# Fitting a nanobody to a BON domain, edit by edit

A lone phenylalanine sits near the start of a helix in the BON domain-containing protein from Nitrospirillum amazonense. It is the only one in the target sequence, and it shares its helix with small hydrophobic side chains and a pair of arginines. This surface, along with a second helix and nearby loops, is the site for a 121-residue nanobody (VHH).

Target sequence: MPRLPEVPLAFVVSAALRRHSLLSLQWLSVSGTGSEVTLRGRVDNWPLRTLAEHIAWAVPGVARVHNLVDVEP

Starting nanobody: QVQLQESGGGLVQAGGSLRLSCAASGTTSGILIMGWYRQAPGKEREFVAAIDFDGNTPYADSVKGRFTISRDNAKNTVYLQMNSLKPEDTAVYYCAVIIFDSRRVPFYSYWGQGTQVTVSS

The two are predicted to dock like this:
């Protein structure tokens, strides 16, 4: 996979989370600098929290993911 | 196979305007992000602007207030309206797209061939 040029990685992660059918109704926000991404918000269950992190790791160039998403059924 | 077709480049005097277009074809997945990058002679390719499916639009600081990105999701086409052009904007402008396929979880990116923009003083 070619490297994604200089588009902020948080922008890419945030867009992907909003377009995922299982996550589109959850309260998620993404921030980050360089190759580090931080996930915040609330999701209904642990599998959704894990899925959000998995998507963030899938973005080429992400080197660290800080998952601060709360699970609140 | 995604194909990108760029158009709209050319020669313009400083202070003038140009509008770039890039049409994407060959994908069954929705295009997550469409964007514009540029490369001036002797410099690295740099980010100009991007737009996601929902219309969020980050810009490089050097073009904020002068350039406007937009997209037509029905046509899979991205536009860059460039106003108040400066000689420093002279570059080859590249369209780029990012596709996210949630079934396989990989991201794919594709680049256009580029269109020359030359701004004379």
């Amino acid at each position: 996979m070619p490297r994604l040029p200089e588009v902020p990685l948080a922008f890419v992660v945030s867009a992907a989370l909003r377009r995922h059918s299982l996550l589109s109704l959850q309260w998620l926000s993404v921030s980050g600098t360089g190759s580090e991404v931080t996930l915040r918000g609330r999701v209904d269950n642990w599998p959704l929290r894990t899925l959000a992190e998995h998507i963030a790791w899938a973005v080429p160039g992400v080197a660290r993911v800080h998952n601060l998403v709360d699970v609140e059924p | 196979q995604v194909q990108l077709q760029e158009s709209g480049g050319g020669l313009v005097q400083a202070g003038g305007s140009l509008r770039l277009s890039c049409a994407a074809s060959g994908t069954t997945s929705g295009i997550l992000i469409m964007g514009w990058y540029r490369q001036a002679p002797g410099k690295e390719r740099e980010f100009v602007a991007a737009i996601d499916f929902d219309g969020n639009t980050p810009y490089a600081d050097s073009v904020k207030g002068r350039f406007t990105i937009s997209r037509d999701n029905a046509k899979n086409t991205v536009y860059l309206q460039m106003n108040s052009l400066k000689p420093e904007d002279t570059a080859v402008y590249y369209c780029a797209v990012i596709i996210f396929d949630s079934r396989r979880v990989p991201f794919y990116s594709y680049w256009g061939q580029g269109t020359q923009v030359t701004v004379s003083s």

All structures here come from computation, and every effect on binding is a prediction rather than a measurement. Residues are numbered sequentially along each chain, not by an antibody scheme.

In the starting model, the nanobody's CDR1 lies against the first helix, CDR2 meets the target's F11, R18 and R19, and CDR3 reaches across to the second helix. Each mutant is built from the best design so far and compared with it. Edits always refer to nanobody residues.

## 1. What does proline do in CDR1?

L32P replaces a leucine that rests against the target's A15, A16 and R19.

Result: Predicted binding is about the same, and the edit is not kept. Proline only grazes the target's R19, but the nanobody's A50 and F100 pick up contacts with the target's F11 and A15, which may compensate.

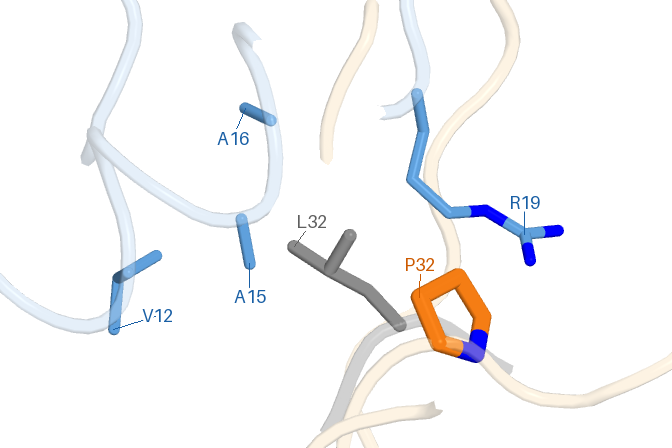
L32P near the target's V12, A15, A16 and R19, with the old side chain in gray, the new one in orange and target residues in blue. Throughout, dashed lines are the polar contacts of just the one model drawn; the description keeps to bonds found in a majority of the models.

## 2. How do positive charges fare at positions 98 and 102?

I98K and S102R both fall in CDR3. The isoleucine lightly brushes the target's L4 and V12, and the serine does the same to its H20.

Result: The predicted effect is negative, and the pair is dropped. The model cannot place this mutant reliably. Lysine may be ill suited to the nonpolar surroundings of position 98, but neither edit is tested alone.

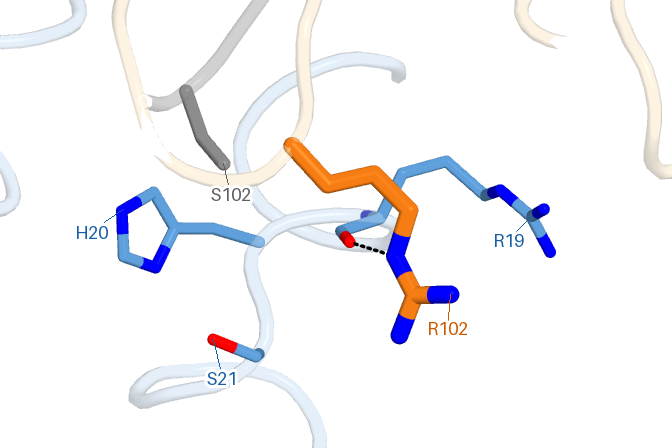
S102R beside the target's R19, H20 and S21.

## 3. What about lysines at positions 50 and 109?

A50K changes a CDR2 alanine at the edge of the target's F11. S109K changes a CDR3 serine in faint contact with the target's M1.

Result: Predicted affinity is far lower, so neither edit stays. No dependable binding pose emerges. A charge beside the target's F11 could be costly to bury, though the lysine at 109 may share the blame.

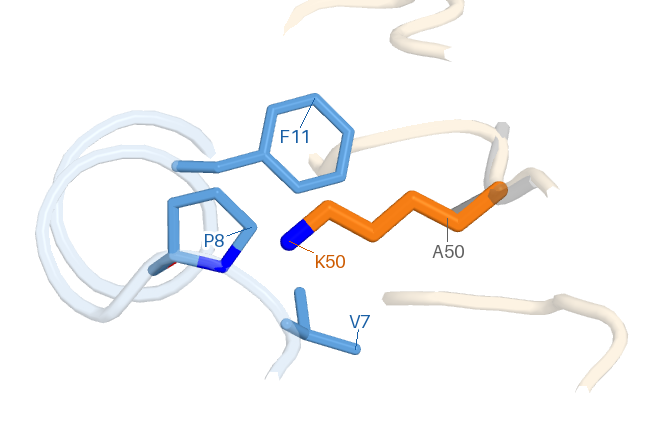
A50K, laid onto the earlier design's pose, near the target's V7, P8 and F11.

## 4. Can tyrosine stand in for D52?

D52Y replaces a CDR2 aspartate that lies against the target's F11 and forms a salt bridge with its R18.

Result: The edit is predicted to destabilize the complex severely and is discarded. The pose becomes uncertain. A short acid probably suits this spot between a ring and a positive charge, and tyrosine changes both size and chemistry.

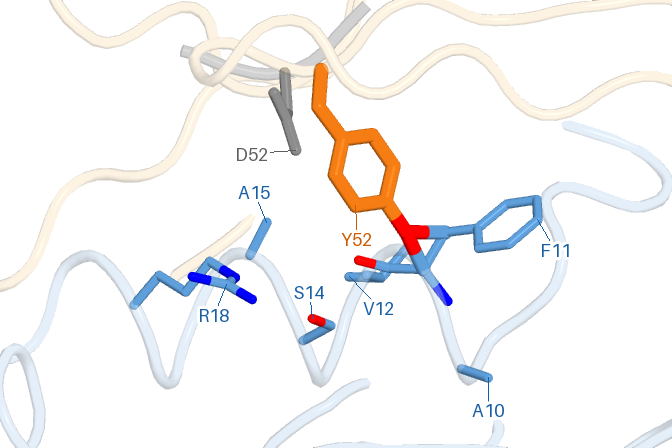
D52Y among the target's F11, S14, A15 and R18.

## 5. Ring or branched chain at position 53?

F53L swaps out a CDR2 phenylalanine that leans on the target's R19.

Result: Predicted affinity hardly moves, and phenylalanine stays. Leucine keeps the contact, while the nanobody's D54 gains a salt bridge to the same arginine. Either side chain seems able to cover the nonpolar stem of the target's R19.

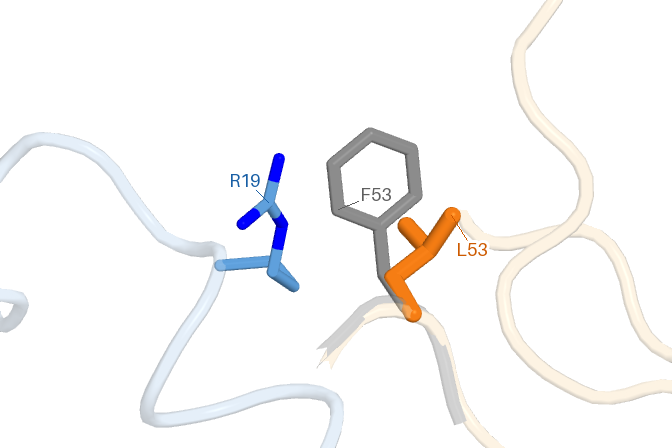
F53L next to the target's R19.

## 6. What do an extra methylene and a hydroxyl do?

D52E lengthens the aspartate that meets the target's F11 and R18. F107Y adds a hydroxyl to a CDR3 ring nestled among the target's V12, A16, A58 and V59.

Result: Predicted binding is much weaker, and both edits are dropped. The model finds no trustworthy arrangement for the complex. Glutamate may overshoot its partner, or the hydroxyl may land in a nonpolar pocket, and this mutant cannot separate the two possibilities.

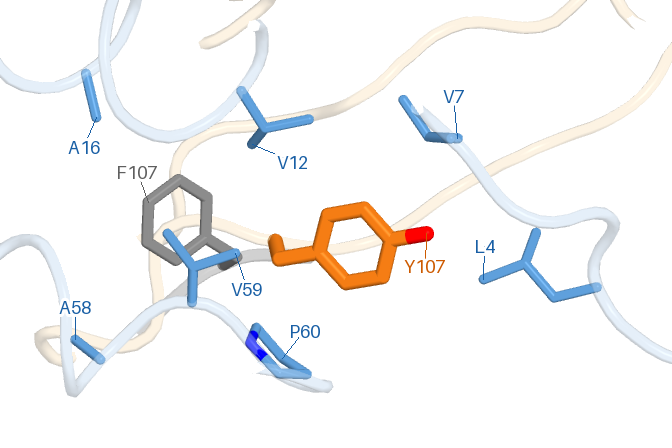
F107Y among the target's V12, A16, A58, V59 and P60.

## 7. Isoleucine or valine at position 33?

I33V trims a CDR1 side chain that touches the target's F11, V12 and A15.

Result: The predicted effect is neutral, and the edit is not carried forward. Valine holds on to the target's F11 alone, which suggests that the other contacts add little.

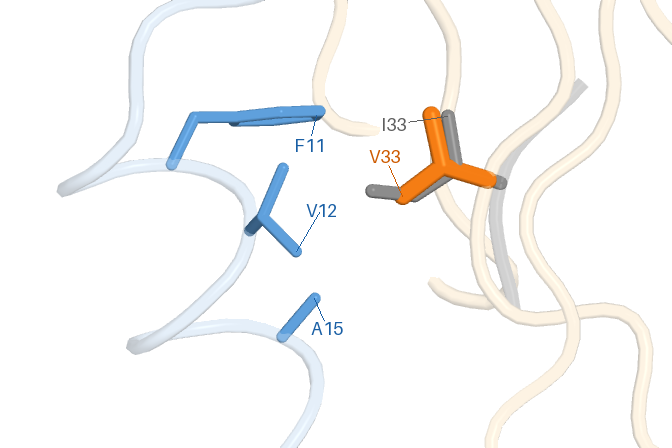
I33V facing the target's F11, V12 and A15.

## 8. What happens with longer side chains at 56 and 105?

N56K replaces a CDR2 asparagine lying against the target's F11. V105I enlarges a CDR3 valine that only skims the target's H54 and A58.

Result: Predicted affinity increases, and this mutant becomes the best design so far. I105 settles against the target's H54 and I55, while K56 lies along its R18. The nanobody's F53 also gains the target's A15 and R18, and F100 gains its R19. Snugger packing is a plausible cause, but the credit belongs to the pair.

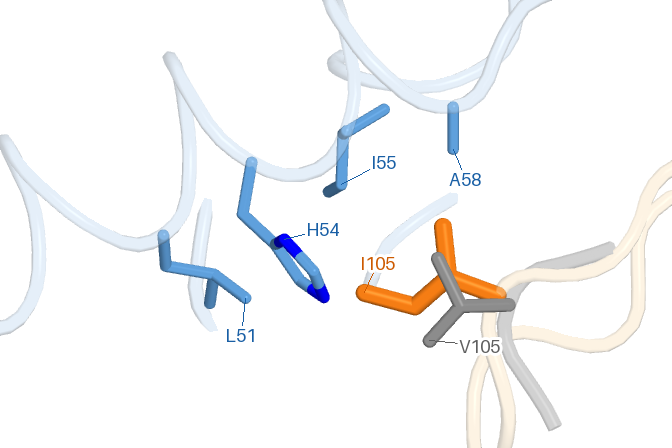
V105I beside the target's L51, H54, I55 and A58.

## 9. Does the branching of residue 99 matter?

I99L changes a CDR3 residue that has no consistent contact with the target.

Result: Predicted binding is essentially unchanged, so isoleucine stays. Leucine does not engage the target either, and the nanobody's Y37 loses touch with the target's P5 at no evident cost.

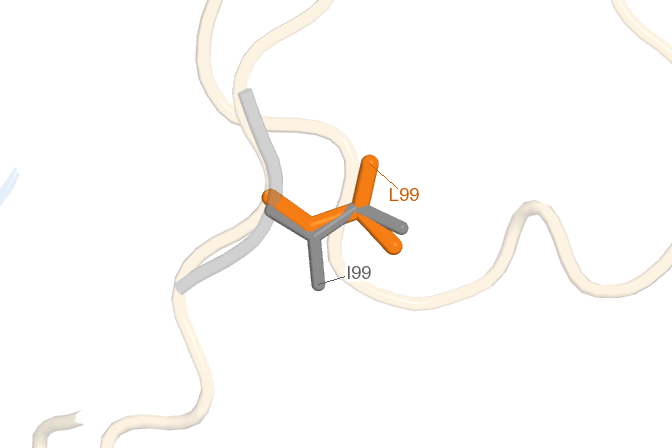
I99L, with no target residue close enough to be drawn.

## 10. What if the CDR2 aspartates become neutral?

D52N and D54Y replace the acids that form salt bridges with the target's R18. D52 also touches its F11.

Result: Predicted affinity decreases, and the pair is set aside. N52 still meets the target's F11, and Y54 hydrogen-bonds to its S14 while covering its A15 and R18. The salt bridges are gone, however, as is the contact between the nanobody's K56 and R18 on the target. The new interactions apparently fall short of replacing them.

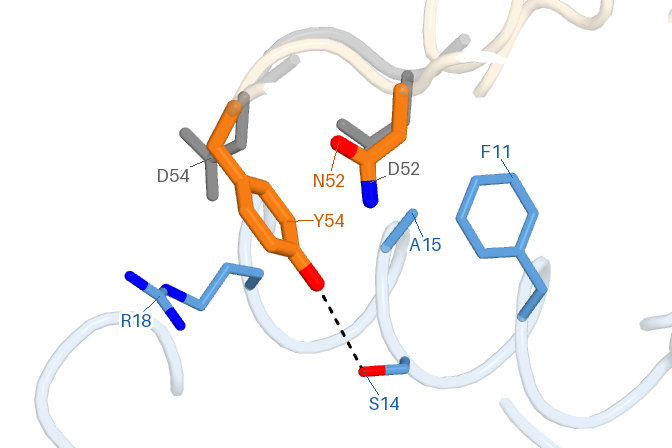
D52N and D54Y near the target's F11, S14, A15 and R18.

## 11. What does arginine do in place of a CDR3 proline?

P106R replaces a residue that makes no lasting contact with the target.

Result: The predicted effect is strongly positive, making this the best design so far. The contacts do not explain it: R106 also stays clear of the target, and the nanobody's S102 loses its packing against the target's H20. Removing proline might let the loop settle differently, but that is conjecture.

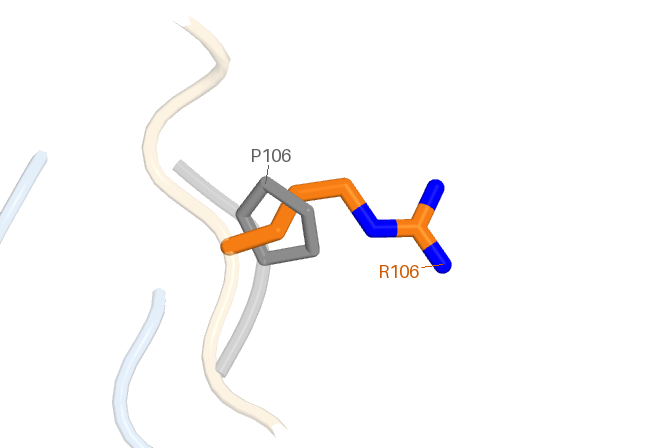
P106R, with no target residue near enough to be shown.

## 12. How do isoleucine and tyrosine fare at 52 and 53?

D52I replaces the acid beside the target's F11 and R18. F53Y adds a hydroxyl to the ring covering its A15, R18 and R19.

Result: Predicted affinity falls sharply, and neither edit is kept. I52 touches the target's F11 but cannot form a salt bridge, and Y53 retains only its R19. The nanobody's I33 loses the target's F11 and A15, while K56 now brings its charge close to the target's R18. Repulsion and looser packing may both contribute.

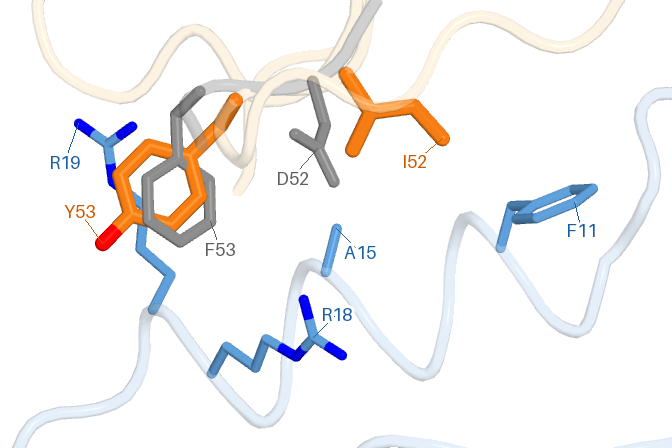
D52I and F53Y by the target's F11, A15, R18 and R19.

## 13. How does a ring fit at position 105?

I105F enlarges the CDR3 isoleucine that sits against the target's H54 and I55.

Result: This edit is predicted to destabilize the complex greatly, so isoleucine remains. Phenylalanine keeps those contacts and adds the target's L51, but the nanobody's F100 loses the target's R19. The ring may be bulky enough to shift the loop. Touching more of the target does not guarantee a better fit.

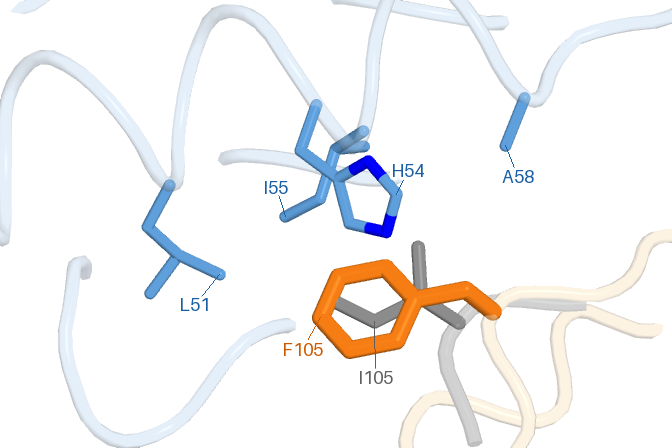
I105F against the target's L51, H54, I55 and A58.

## 14. What does leucine do near the target's N-terminus?

S109L replaces a CDR3 serine that just reaches the target's M1 and P2.

Result: Predicted affinity is level with the best design so far, and the edit is left out. Leucine meets the target's L4, and the nanobody's S102 regains its packing with the target's H20. The terminal loop may be too flexible to reward extra contact.

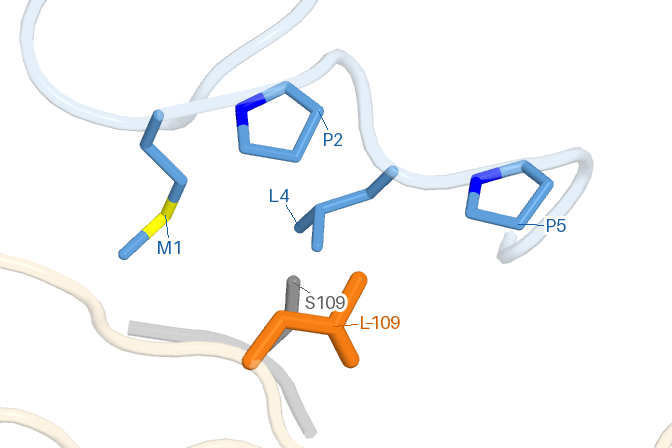
S109L near the target's M1, P2, L4 and P5.

## 15. What does a smaller side chain do at position 100?

F100V shrinks a CDR3 residue that spans the target's A16, R19 and I55.

Result: Predicted binding is weaker, so phenylalanine is retained. Valine only grazes the target's R19, and the nanobody's F107 loses the target's V12. A new backbone hydrogen bond between the nanobody's I31 and the target's R19 does not make up for this. Valine is probably too short to bridge the helices.

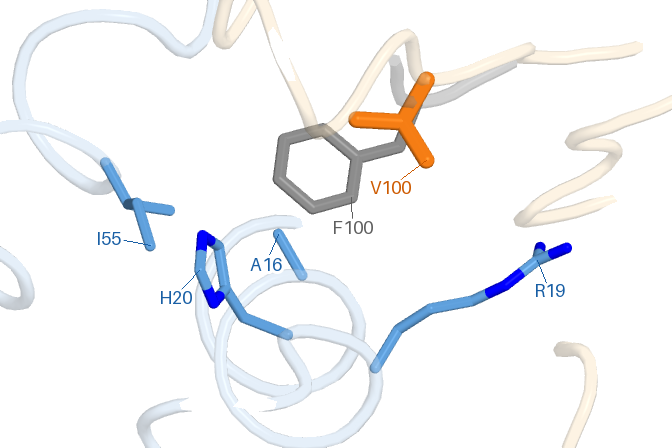
F100V among the target's A16, R19, H20 and I55.

## 16. What if the CDR2 ring moves along by one?

F53L replaces the ring on the target's A15, R18 and R19, while D54F replaces an acid paired with its R18.

Result: There is no appreciable predicted effect, and the pair is not adopted. F54 takes over the old ring's contacts, and L53 keeps the target's R19. The nanobody's K56 moves from the target's R18 to its F11, and even the unedited D52 loses its salt bridge. Packing can apparently substitute for charge pairing here, so the salt bridges alone may not explain the results at position 52.

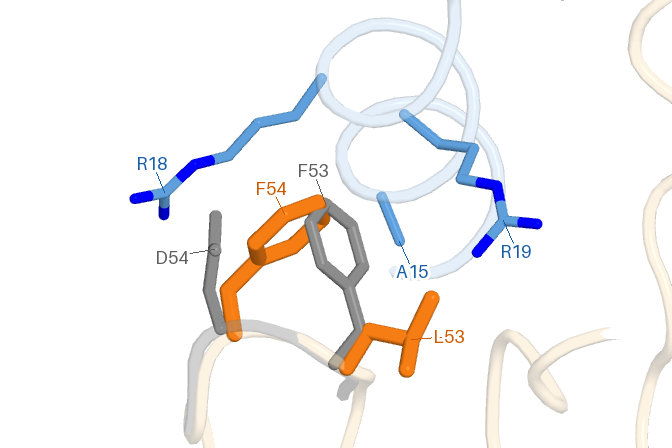
F53L and D54F beside the target's A15, R18 and R19.

## 17. What if bulk shifts from position 58 to 50?

A50I enlarges the CDR2 alanine at the fringe of the target's F11. P58G removes a CDR2 proline that rests on the same ring.

Result: Predicted binding is neither stronger nor weaker, and the edits are not kept. I50 reaches the target's V7, P8 and F11, and the nanobody's K56, F100 and S102 gain contacts too. Meanwhile, G58 hardly meets the ring, and the nanobody's Y37 loses the target's V7. Gains and losses may cancel.

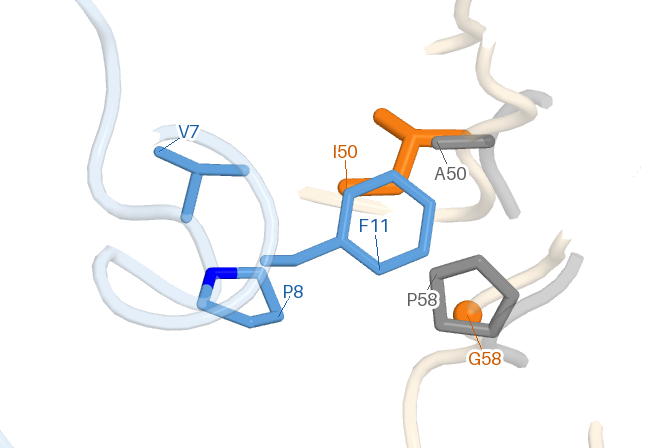
A50I and P58G around the target's V7, P8 and F11.

## The best design overall

Mutant 11 is the best design, carrying N56K, V105I and P106R. Its predicted affinity is far higher than that of the starting nanobody, and its interface is modelled with confidence.

Final nanobody: QVQLQESGGGLVQAGGSLRLSCAASGTTSGILIMGWYRQAPGKEREFVAAIDFDGKTPYADSVKGRFTISRDNAKNTVYLQMNSLKPEDTAVYYCAVIIFDSRRIRFYSYWGQGTQVTVSS

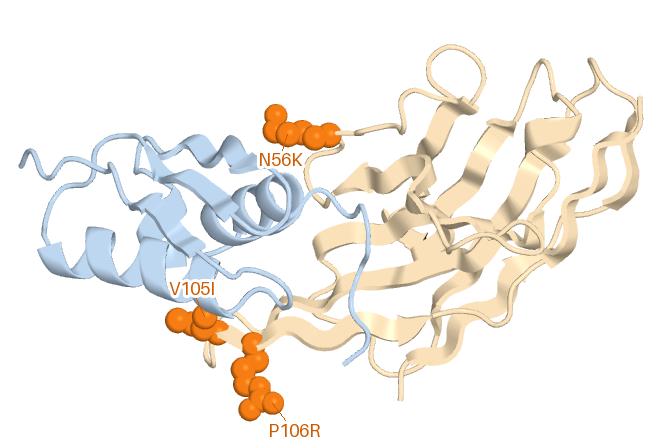
The final complex, with the target in pale blue, the nanobody in pale orange and the side chains that differ from the start as orange spheres.

## What this target wants from a binder

The predictions favor a hydrophobic CDR3 spanning the helices. That means a large side chain like F100 across the target's A16, R19 and I55, and a medium aliphatic one like I105 against its H54 and I55. The nanobody's F107 fills the patch around the target's V12, A16, A58 and V59, though it is never edited alone. The predictions also favor arginine over proline at nanobody position 106, for reasons the contacts leave open.

Around the target's F11, R18 and R19, the models prefer aspartate at nanobody position 52, since every mutant replacing it has lower predicted affinity. Positions 32, 33, 53 and 54 also line this helix but tolerate some variation, and K56 is supported only together with I105.

The clearest edits to avoid are tyrosine at 52, valine at 100 and phenylalanine at 105. Charged or polar groups facing the nonpolar patches, as at nanobody positions 50, 98 and 107, also look unfavorable in the predictions, although that evidence comes only from paired edits.